Side-chain variants of a minibinder against a bacterial RidA-family protein

The starting design was a 92-residue minibinder that laid four strands across the strands and loops of its target, a bacterial protein of the RidA/YjgF/TdcF/RutC subgroup. All structures were predicted, and every binding outcome was inferred from them, not measured.

Target sequence: MITSGQLPLDPETNAFVEGGIKEQARQSLLNLKQVLEAGGARLDSVLKTTCFLADMEDFAAFNEVYTEVFGTEFPPARSCVEVSRLPKDALVEVEALAVRV

Starting binder: DNPIEIRIYRFPDKNGNPVVAVAVFSVDPDTGDLTLVGAAVLYSDNLWADIEPEGDNYLLSTTRIVDGVEYVTEEILTQDEARAFVDELASQ

Folding the sequences together gives this model.
């Protein structure tokens, strides 16, 4: 399955979480986990992520949060790219390709 | 609910580019027999395949992106053909 890109939207408020790249990355990755599970996949059945950053200077901070979620032993393949802008000035968006379990 | 076994394969293609695949199996707790739940192979950013159950068989879908346009082809695999596909990945 391929997810849609996950923005840092708080599903309870329907607004982006406040804060910088780390807060937005946590919410975007939490949203990704929830979409994967709803589709019958898991974080450990992900083959690849595509990560979109508004500013590549945020990569190190983004990567700290990303590594907390996926770990370092068998992380998925990853493409990380800077884009000119994301919807509603989000700092990050993440999508995944995964196998249903 | 049977236990799940996830296998990850990483190997180079003929040009040295990385290929990644995931296969998921259900494990019979009494016999240890594996039943394929699904698999996917990422050959490149523009070419991947996935296998999912289709009745008593499996559906192999191959997706290719050409100039931003997605093309999908489908093929029915028997249980033996689906297992052979996954075994070939493991042999790389």
């Amino acid at each position: 399955m391929i997810t849609s890109g996950q923005l840092p939207l708080d599903p309870e408020t329907n607004a982006f979480v406040e804060g910088g790249i780390k807060e937005q990355a946590r919410q975007s990755l939490l949203n990704l986990k929830q979409v994967l599970e709803a589709g019958g996949a898991r974080l450990d059945s992900v083959l690849k992520t595509t990560c979109f950053l508004a500013d590549m200077e945020d990569f190190a901070a983004f990567n700290e949060v990303y590594t907390e979620v996926f770990g370092t032993e068998f992380p998925p393949a990853r493409s990380c790219v800077e884009v000119s802008r994301l919807p509603k000035d989000a700092l990050v968006e993440v999508e995944a390709l995964a196998v249903r379990v | 609910d049977n236990p799940i076994e996830i296998r990850i394969y990483r190997f180079p293609d003929k040009n040295g580019n990385p290929v990644v695949a995931v296969a998921v199996f259900s494990v019979d707790p009494d016999t240890g027999d594996l039943t394929l739940v699904g698999a996917a192979v990422l050959y490149s950013d523009n070419l991947w395949a996935d296998i999912e159950p289709e009745g008593d068989n499996y559906l192999l879908s191959t997706t290719r992106i050409v100039d931003g346009v997605e093309y999908v082809t489908e093929e029915i695999l028997t249980q033996d053909e689906a297992r052979a596909f996954v075994d070939e990945l493991a042999s790389q």

Binder Val22, Val24, Val37 and Ala40 covered a hydrophobic patch formed by target Leu47, Val99 and Val101. The binder's first strand met the target loops at Asp44, Phe74 and Pro75, while its Trp48 lay against target Ile2 and Leu97. Binder Asp45 and Glu52 paired with target Lys48 and Arg100, respectively. Each mutant was made from, and compared with, the best binder so far, termed the incumbent.

E52Y replaced the fourth-strand glutamate that formed the salt bridge with target Arg100. The mutant was inferior by the score. It could not be placed reliably, plausibly because a neutral tyrosine cannot preserve the charge pair.

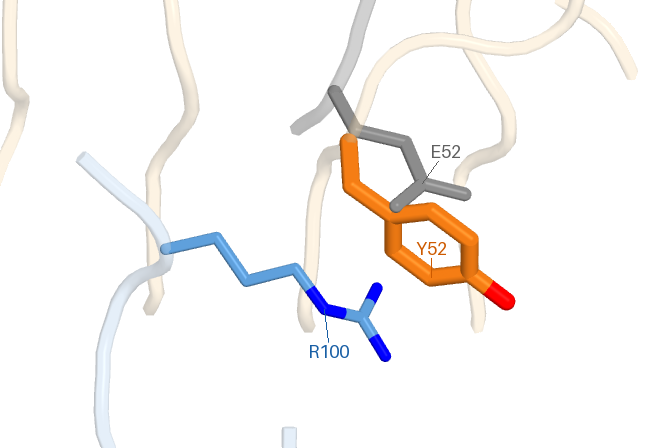
E52Y beside target Arg100, with the old side chain gray, the new one orange and the target residue blue. Each close-up shows one of several predicted models, with close polar atoms joined by dashes; the text goes by what most predictions agree on, which may be fewer bonds.

I6R+V20I+V22Y+A40Y altered three strands. Binder Ile6 had touched target Asp44, Val22 and Ala40 had rested on the hydrophobic patch, and Val20 had grazed its edge. The combination was computed to be unfavorable, and its docking was uncertain. Two tyrosines may have crowded the patch, although no mutation was isolated.

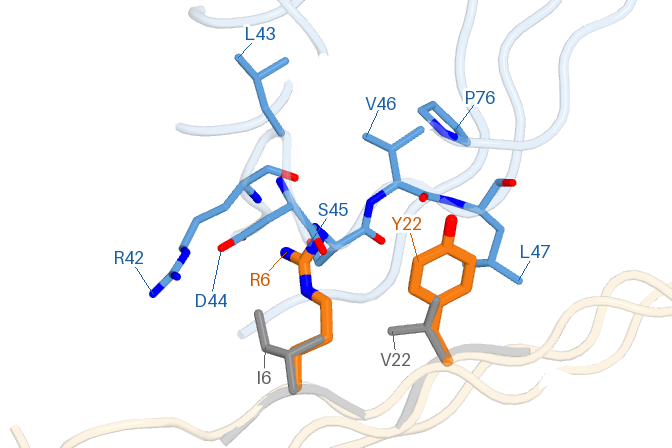
V22Y and I6R laid onto the earlier pose, near target Asp44, Ser45 and Leu47.

A39G removed a third-strand methyl group from a residue in marginal contact with target Val99. Predicted affinity fell, and no dependable complex emerged. So faint a contact explains little, but glycine may have loosened the strand.

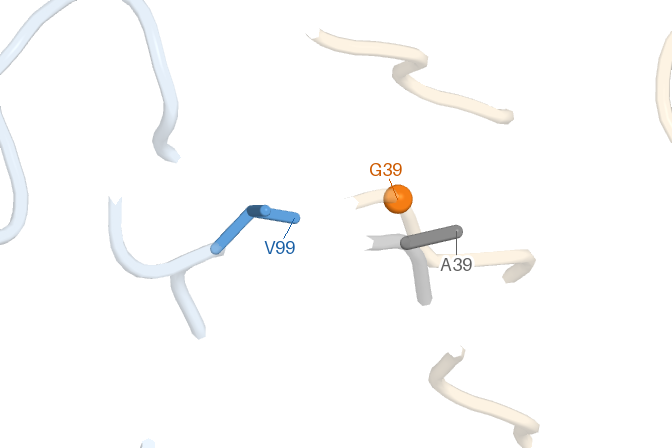
A39G beside target Val99.

I6H put histidine in place of the first-strand isoleucine lying against target Asp44. This mutant came out behind in the prediction, without a well-defined position on the target. A polar ring probably suited the site less than a branched aliphatic side chain.

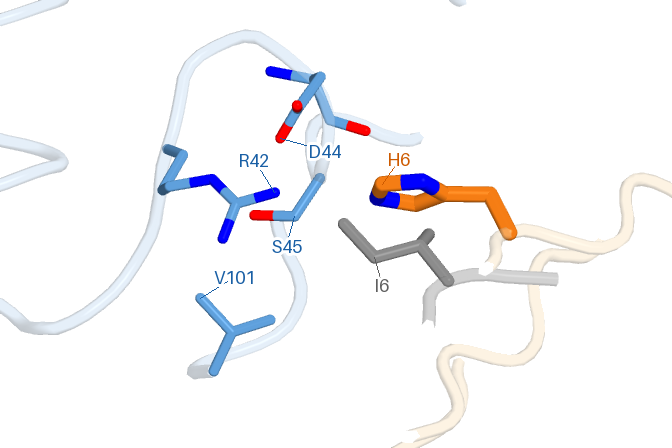
I6H among target Arg42, Asp44, Ser45 and Val101.

I8K exchanged another first-strand isoleucine, which had leaned on target Phe74. Predicted affinity rose sharply, and the mutant became the incumbent. Binder Lys8 lay against target Asp44 and Phe74 and hydrogen-bonded to the backbone of each. Binder Ile6 and Val20 also gained packing, while Ala40 lost its own. Lysine apparently retained a nonpolar contact through its stem while offering an amine to the loop carbonyls.

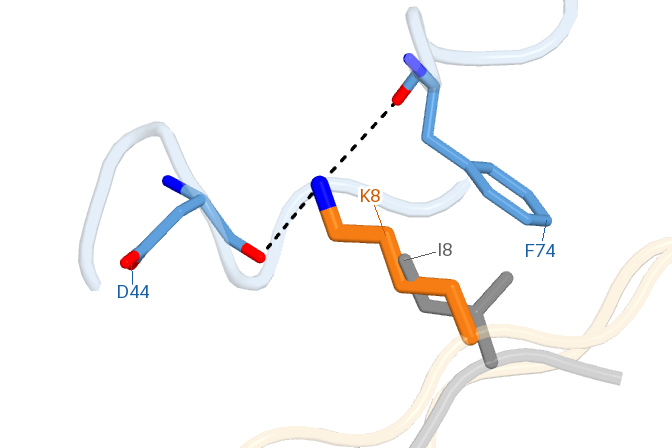
I8K with target Asp44 and Phe74.

V20R changed a second-strand valine that now rested on target Leu47 and Ala77. The score was essentially unchanged, so the incumbent stayed. Binder Arg20 touched target Ala77 and bonded to the Pro75 backbone, but binder Arg10 lost its bond there and Ile6 left target Ser45. One arginine seems merely to have replaced the other.

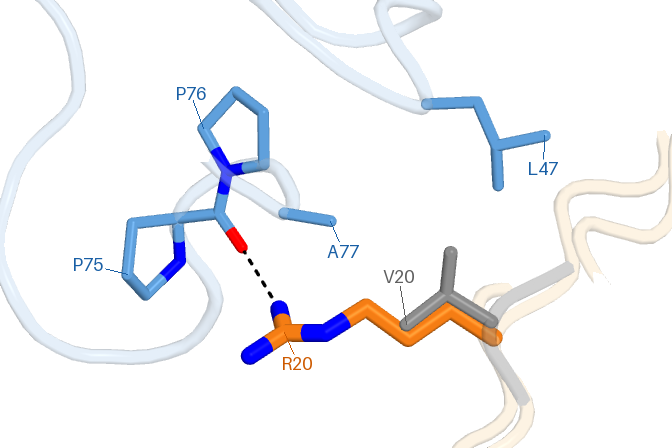
V20R with target Leu47, Pro75, Pro76 and Ala77.

A21L enlarged a second-strand residue that only brushed target Leu47. Superior by the score, it was carried forward alongside I8K. Binder Leu21 made no persistent target contact; Ala40 regained target Leu47, Val20 lost its packing, and Lys8 lost its bond to target Phe74. These contacts do not explain the gain, which may reflect a steadier binder fold.

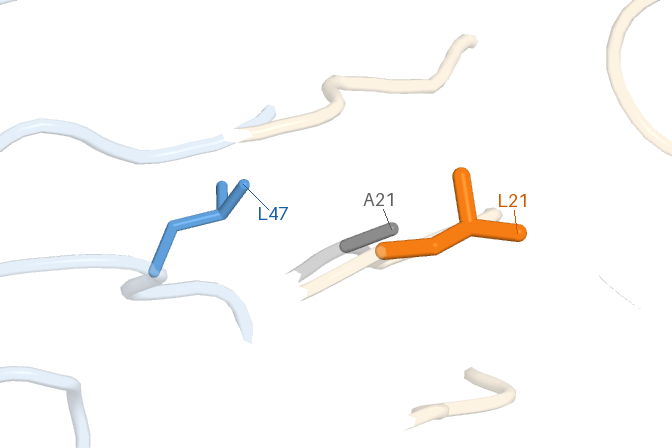
A21L near target Leu47.

G38K added a side chain to the third strand, where glycine had scarcely reached target Val99. The mutation was computed to be unfavorable. Binder Lys38 bonded to the backbone of target Arg100, and binder Ile4 and Ile6 gained packing. However, binder Lys8 lost its bond to target Asp44, and binder Val24 and Val37 lost contacts on the patch, which probably outweighed the additions.

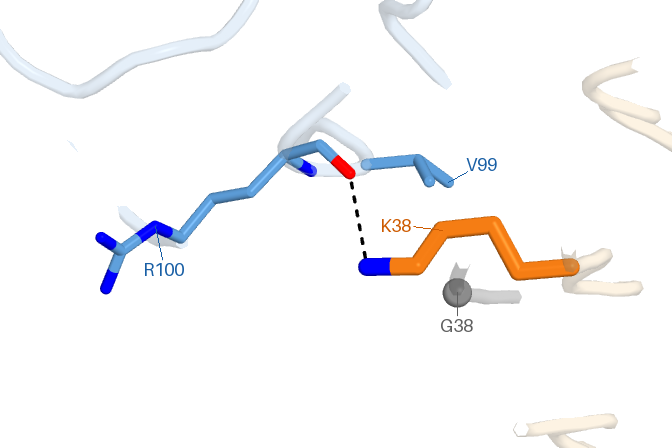
G38K with target Val99 and Arg100.

V24Y introduced an aromatic ring where the second-strand valine sat on target Val99 and Val101. Predicted affinity fell steeply. No trustworthy pose remained, suggesting that this site had too little room for tyrosine.

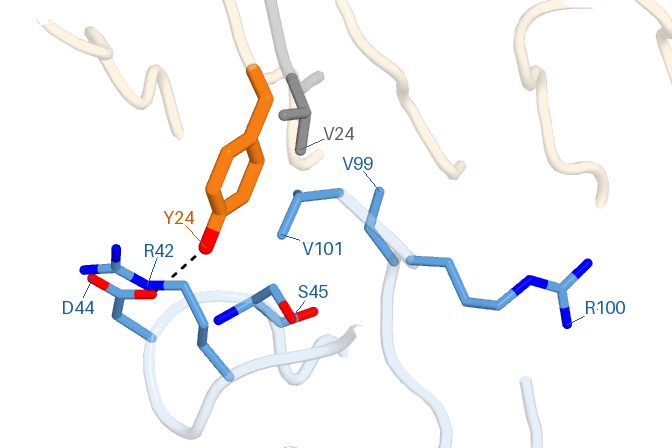
V24Y among target residues including Ser45, Val99 and Val101.

R10A shortened the first-strand arginine, which touched target Phe74 and bonded to the Pro75 backbone. The mutant came out level in the prediction and was not retained. Binder Ala10 kept only the contact with target Phe74, so the hydrogen bond appeared dispensable.

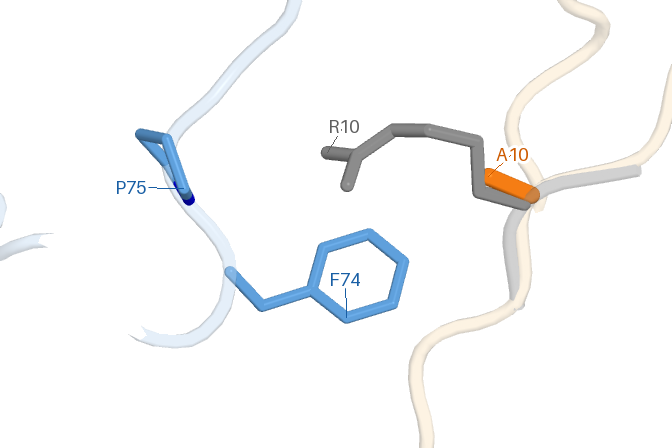
R10A beside target Phe74 and Pro75.

I6H+K8I+R10F+L42Y replaced three first-strand residues that together engaged target Asp44, Ser45, Phe74 and Pro75, plus a third-strand leucine against target Lys48. It was far inferior by the score and yielded no reliable placement. Loss of binder Lys8 and introduction of His6 were both plausible causes, given the single mutants, but the contributions could not be separated.

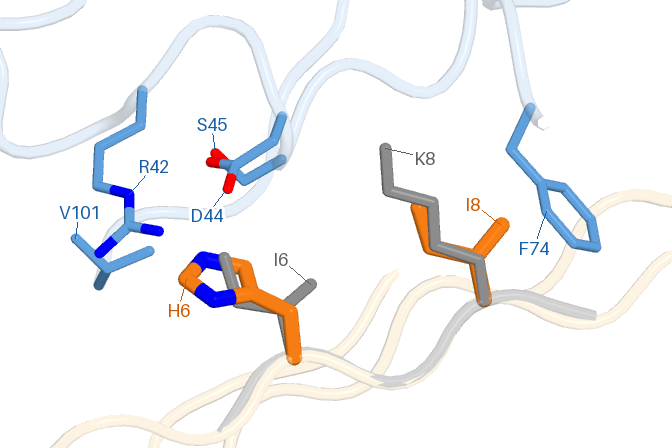
I6H and K8I laid onto the earlier pose, near target Asp44, Ser45 and Phe74.

V22Q placed an amide on the second strand, where valine contacted target Ser45, Leu47 and Val99. The prediction put it behind the incumbent. Binder Gln22 bonded to the backbone of target Ser45 and still touched Leu47, but not Val99, while binder Lys8 lost packing against target Asp44. The hydrogen bond probably failed to repay the burial of a polar group.

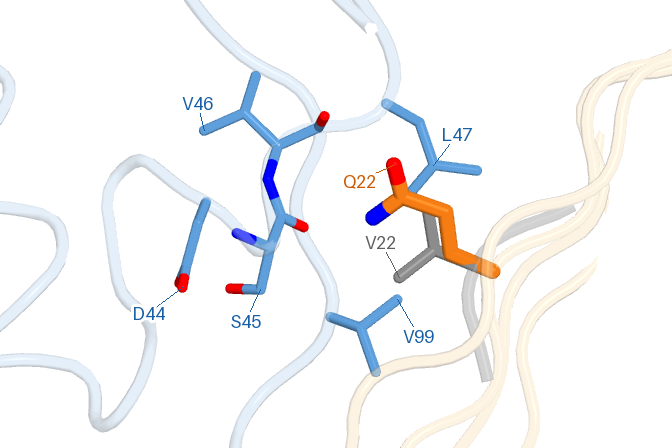
V22Q with target residues including Ser45, Leu47 and Val99.

V20R+V22L+D50E+E54D changed that same valine, binder Val20 at the fringe of target Leu47 and Ala77, and two fourth-strand acids lacking stable target contacts. Predicted affinity rose, and all four mutations entered the incumbent. Binder Leu22 kept the valine's partners, Arg20 again took over the bond to target Pro75, and Leu42 replaced Ala40 against target Leu47. Binder Glu50 reached target Leu97 and bonded to the Met1 backbone, whereas binder Asp54 stayed unengaged. Since V20R had earlier been neutral, fuller packing by leucine or the longer reach of glutamate may have helped, though neither was tested alone.

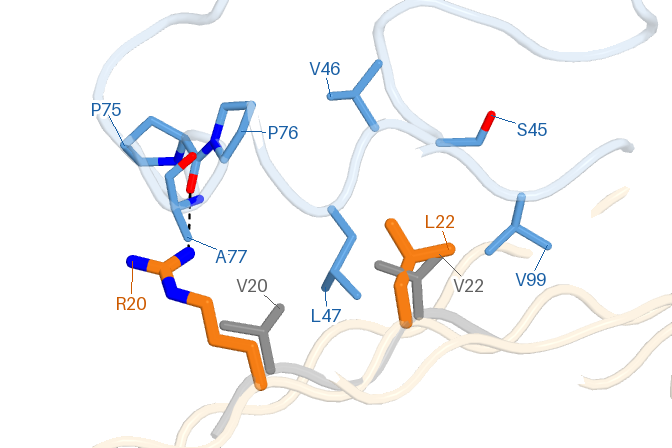
V22L and V20R with target residues including Leu47, Pro75, Ala77 and Val99.

L22K put a charge where the new leucine met target Ser45, Leu47 and Val99. It was computed to be strongly unfavorable. Binder Lys22 bonded instead to the backbones of target Asp44, Val46 and Phe74; the pose shifted, and binder Lys8 and Arg20 lost their previous hydrogen bonds. As with glutamine, polar bonds seemed a poor exchange for covering the patch.

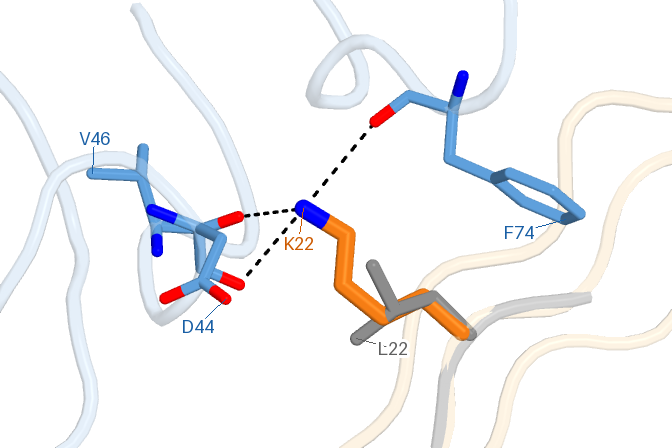
L22K with target Asp44, Val46 and Phe74, the old binder laid onto the new pose.

R20K+L21V+L22I+V24L made conservative exchanges along the second strand, which ran from target Pro75 and Ala77 across the patch. The mutant came out far behind in the prediction. The mutated positions kept their partners, and binder Ile22 and Leu24 added target Val46 and Ser45, respectively. Elsewhere, binder Ile6 left target Ser45 and binder Glu50 left target Leu97. These modest changes hardly explain so large a loss; altered side-chain shapes may have strained the fit.

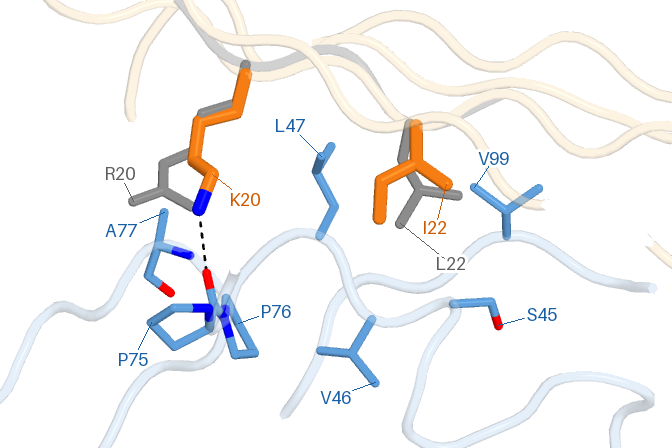
L22I and R20K with target residues including Val46, Leu47, Pro75 and Ala77.

R20S+A39L+A40L+E50Q replaced the residues bonded to target Pro75 and Met1 and enlarged two third-strand alanines that skimmed the patch. By the score, it was inferior. Binder Leu40 spread over target Leu47, Leu97, Ala98 and Val99, binder Ser20 touched target Leu47, and binder Arg10 recovered its bond. Yet binder Leu39 added little, Ser20 and Gln50 made no hydrogen bonds to the target, and Trp48 lost target Ile2. The extra packing apparently did not offset these losses.

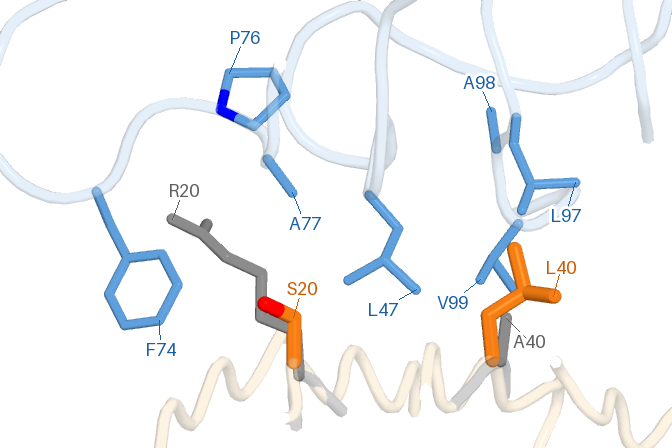
R20S and A40L with target residues including Leu47, Ala77, Leu97 and Val99.

The best design overall carried I8K+V20R+A21L+V22L+D50E+E54D. It had a confidently predicted interface and was far superior to the start by the score.

Final binder: DNPIEIRKYRFPDKNGNPVRLLAVFSVDPDTGDLTLVGAAVLYSDNLWAEIEPDGDNYLLSTTRIVDGVEYVTEEILTQDEARAFVDELASQ

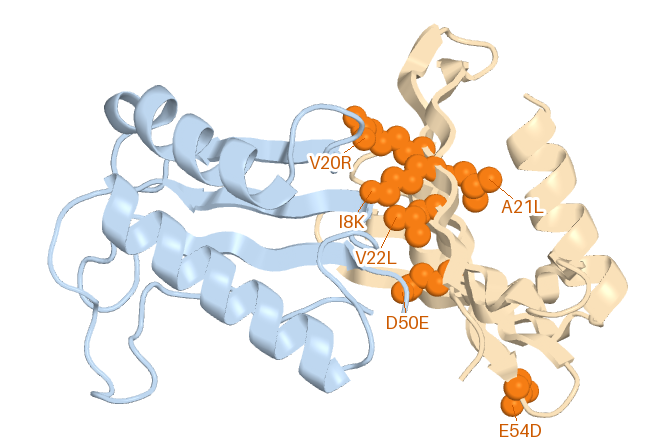
The final complex, with the target pale blue, the binder pale orange and side chains differing from the start as orange spheres.

For this target, the predictions favored an aliphatic center with polar contacts around it. Binder Leu22, Val24, Val37 and Leu42 covered target Leu47, Val99 and Val101, flanked by binder Ile4, Ile6 and Trp48. The clearest single gain came from lysine at binder position 8, which reached the backbone of target Asp44 while lying against Phe74. Leucine was also preferred at 21, perhaps for the fold. Acids at binder positions 45 and 52 matched target Lys48 and Arg100, while binder Arg20 and Glu50 supplied backbone hydrogen bonds, although they and Leu22 were favored only as part of a group.

The predictions disfavored polar or charged residues at binder position 22, tyrosine at 24 or 52, histidine at 6, lysine at 38 and glycine at 39. Added hydrogen bonds tended not to help when they cost packing on the hydrophobic patch.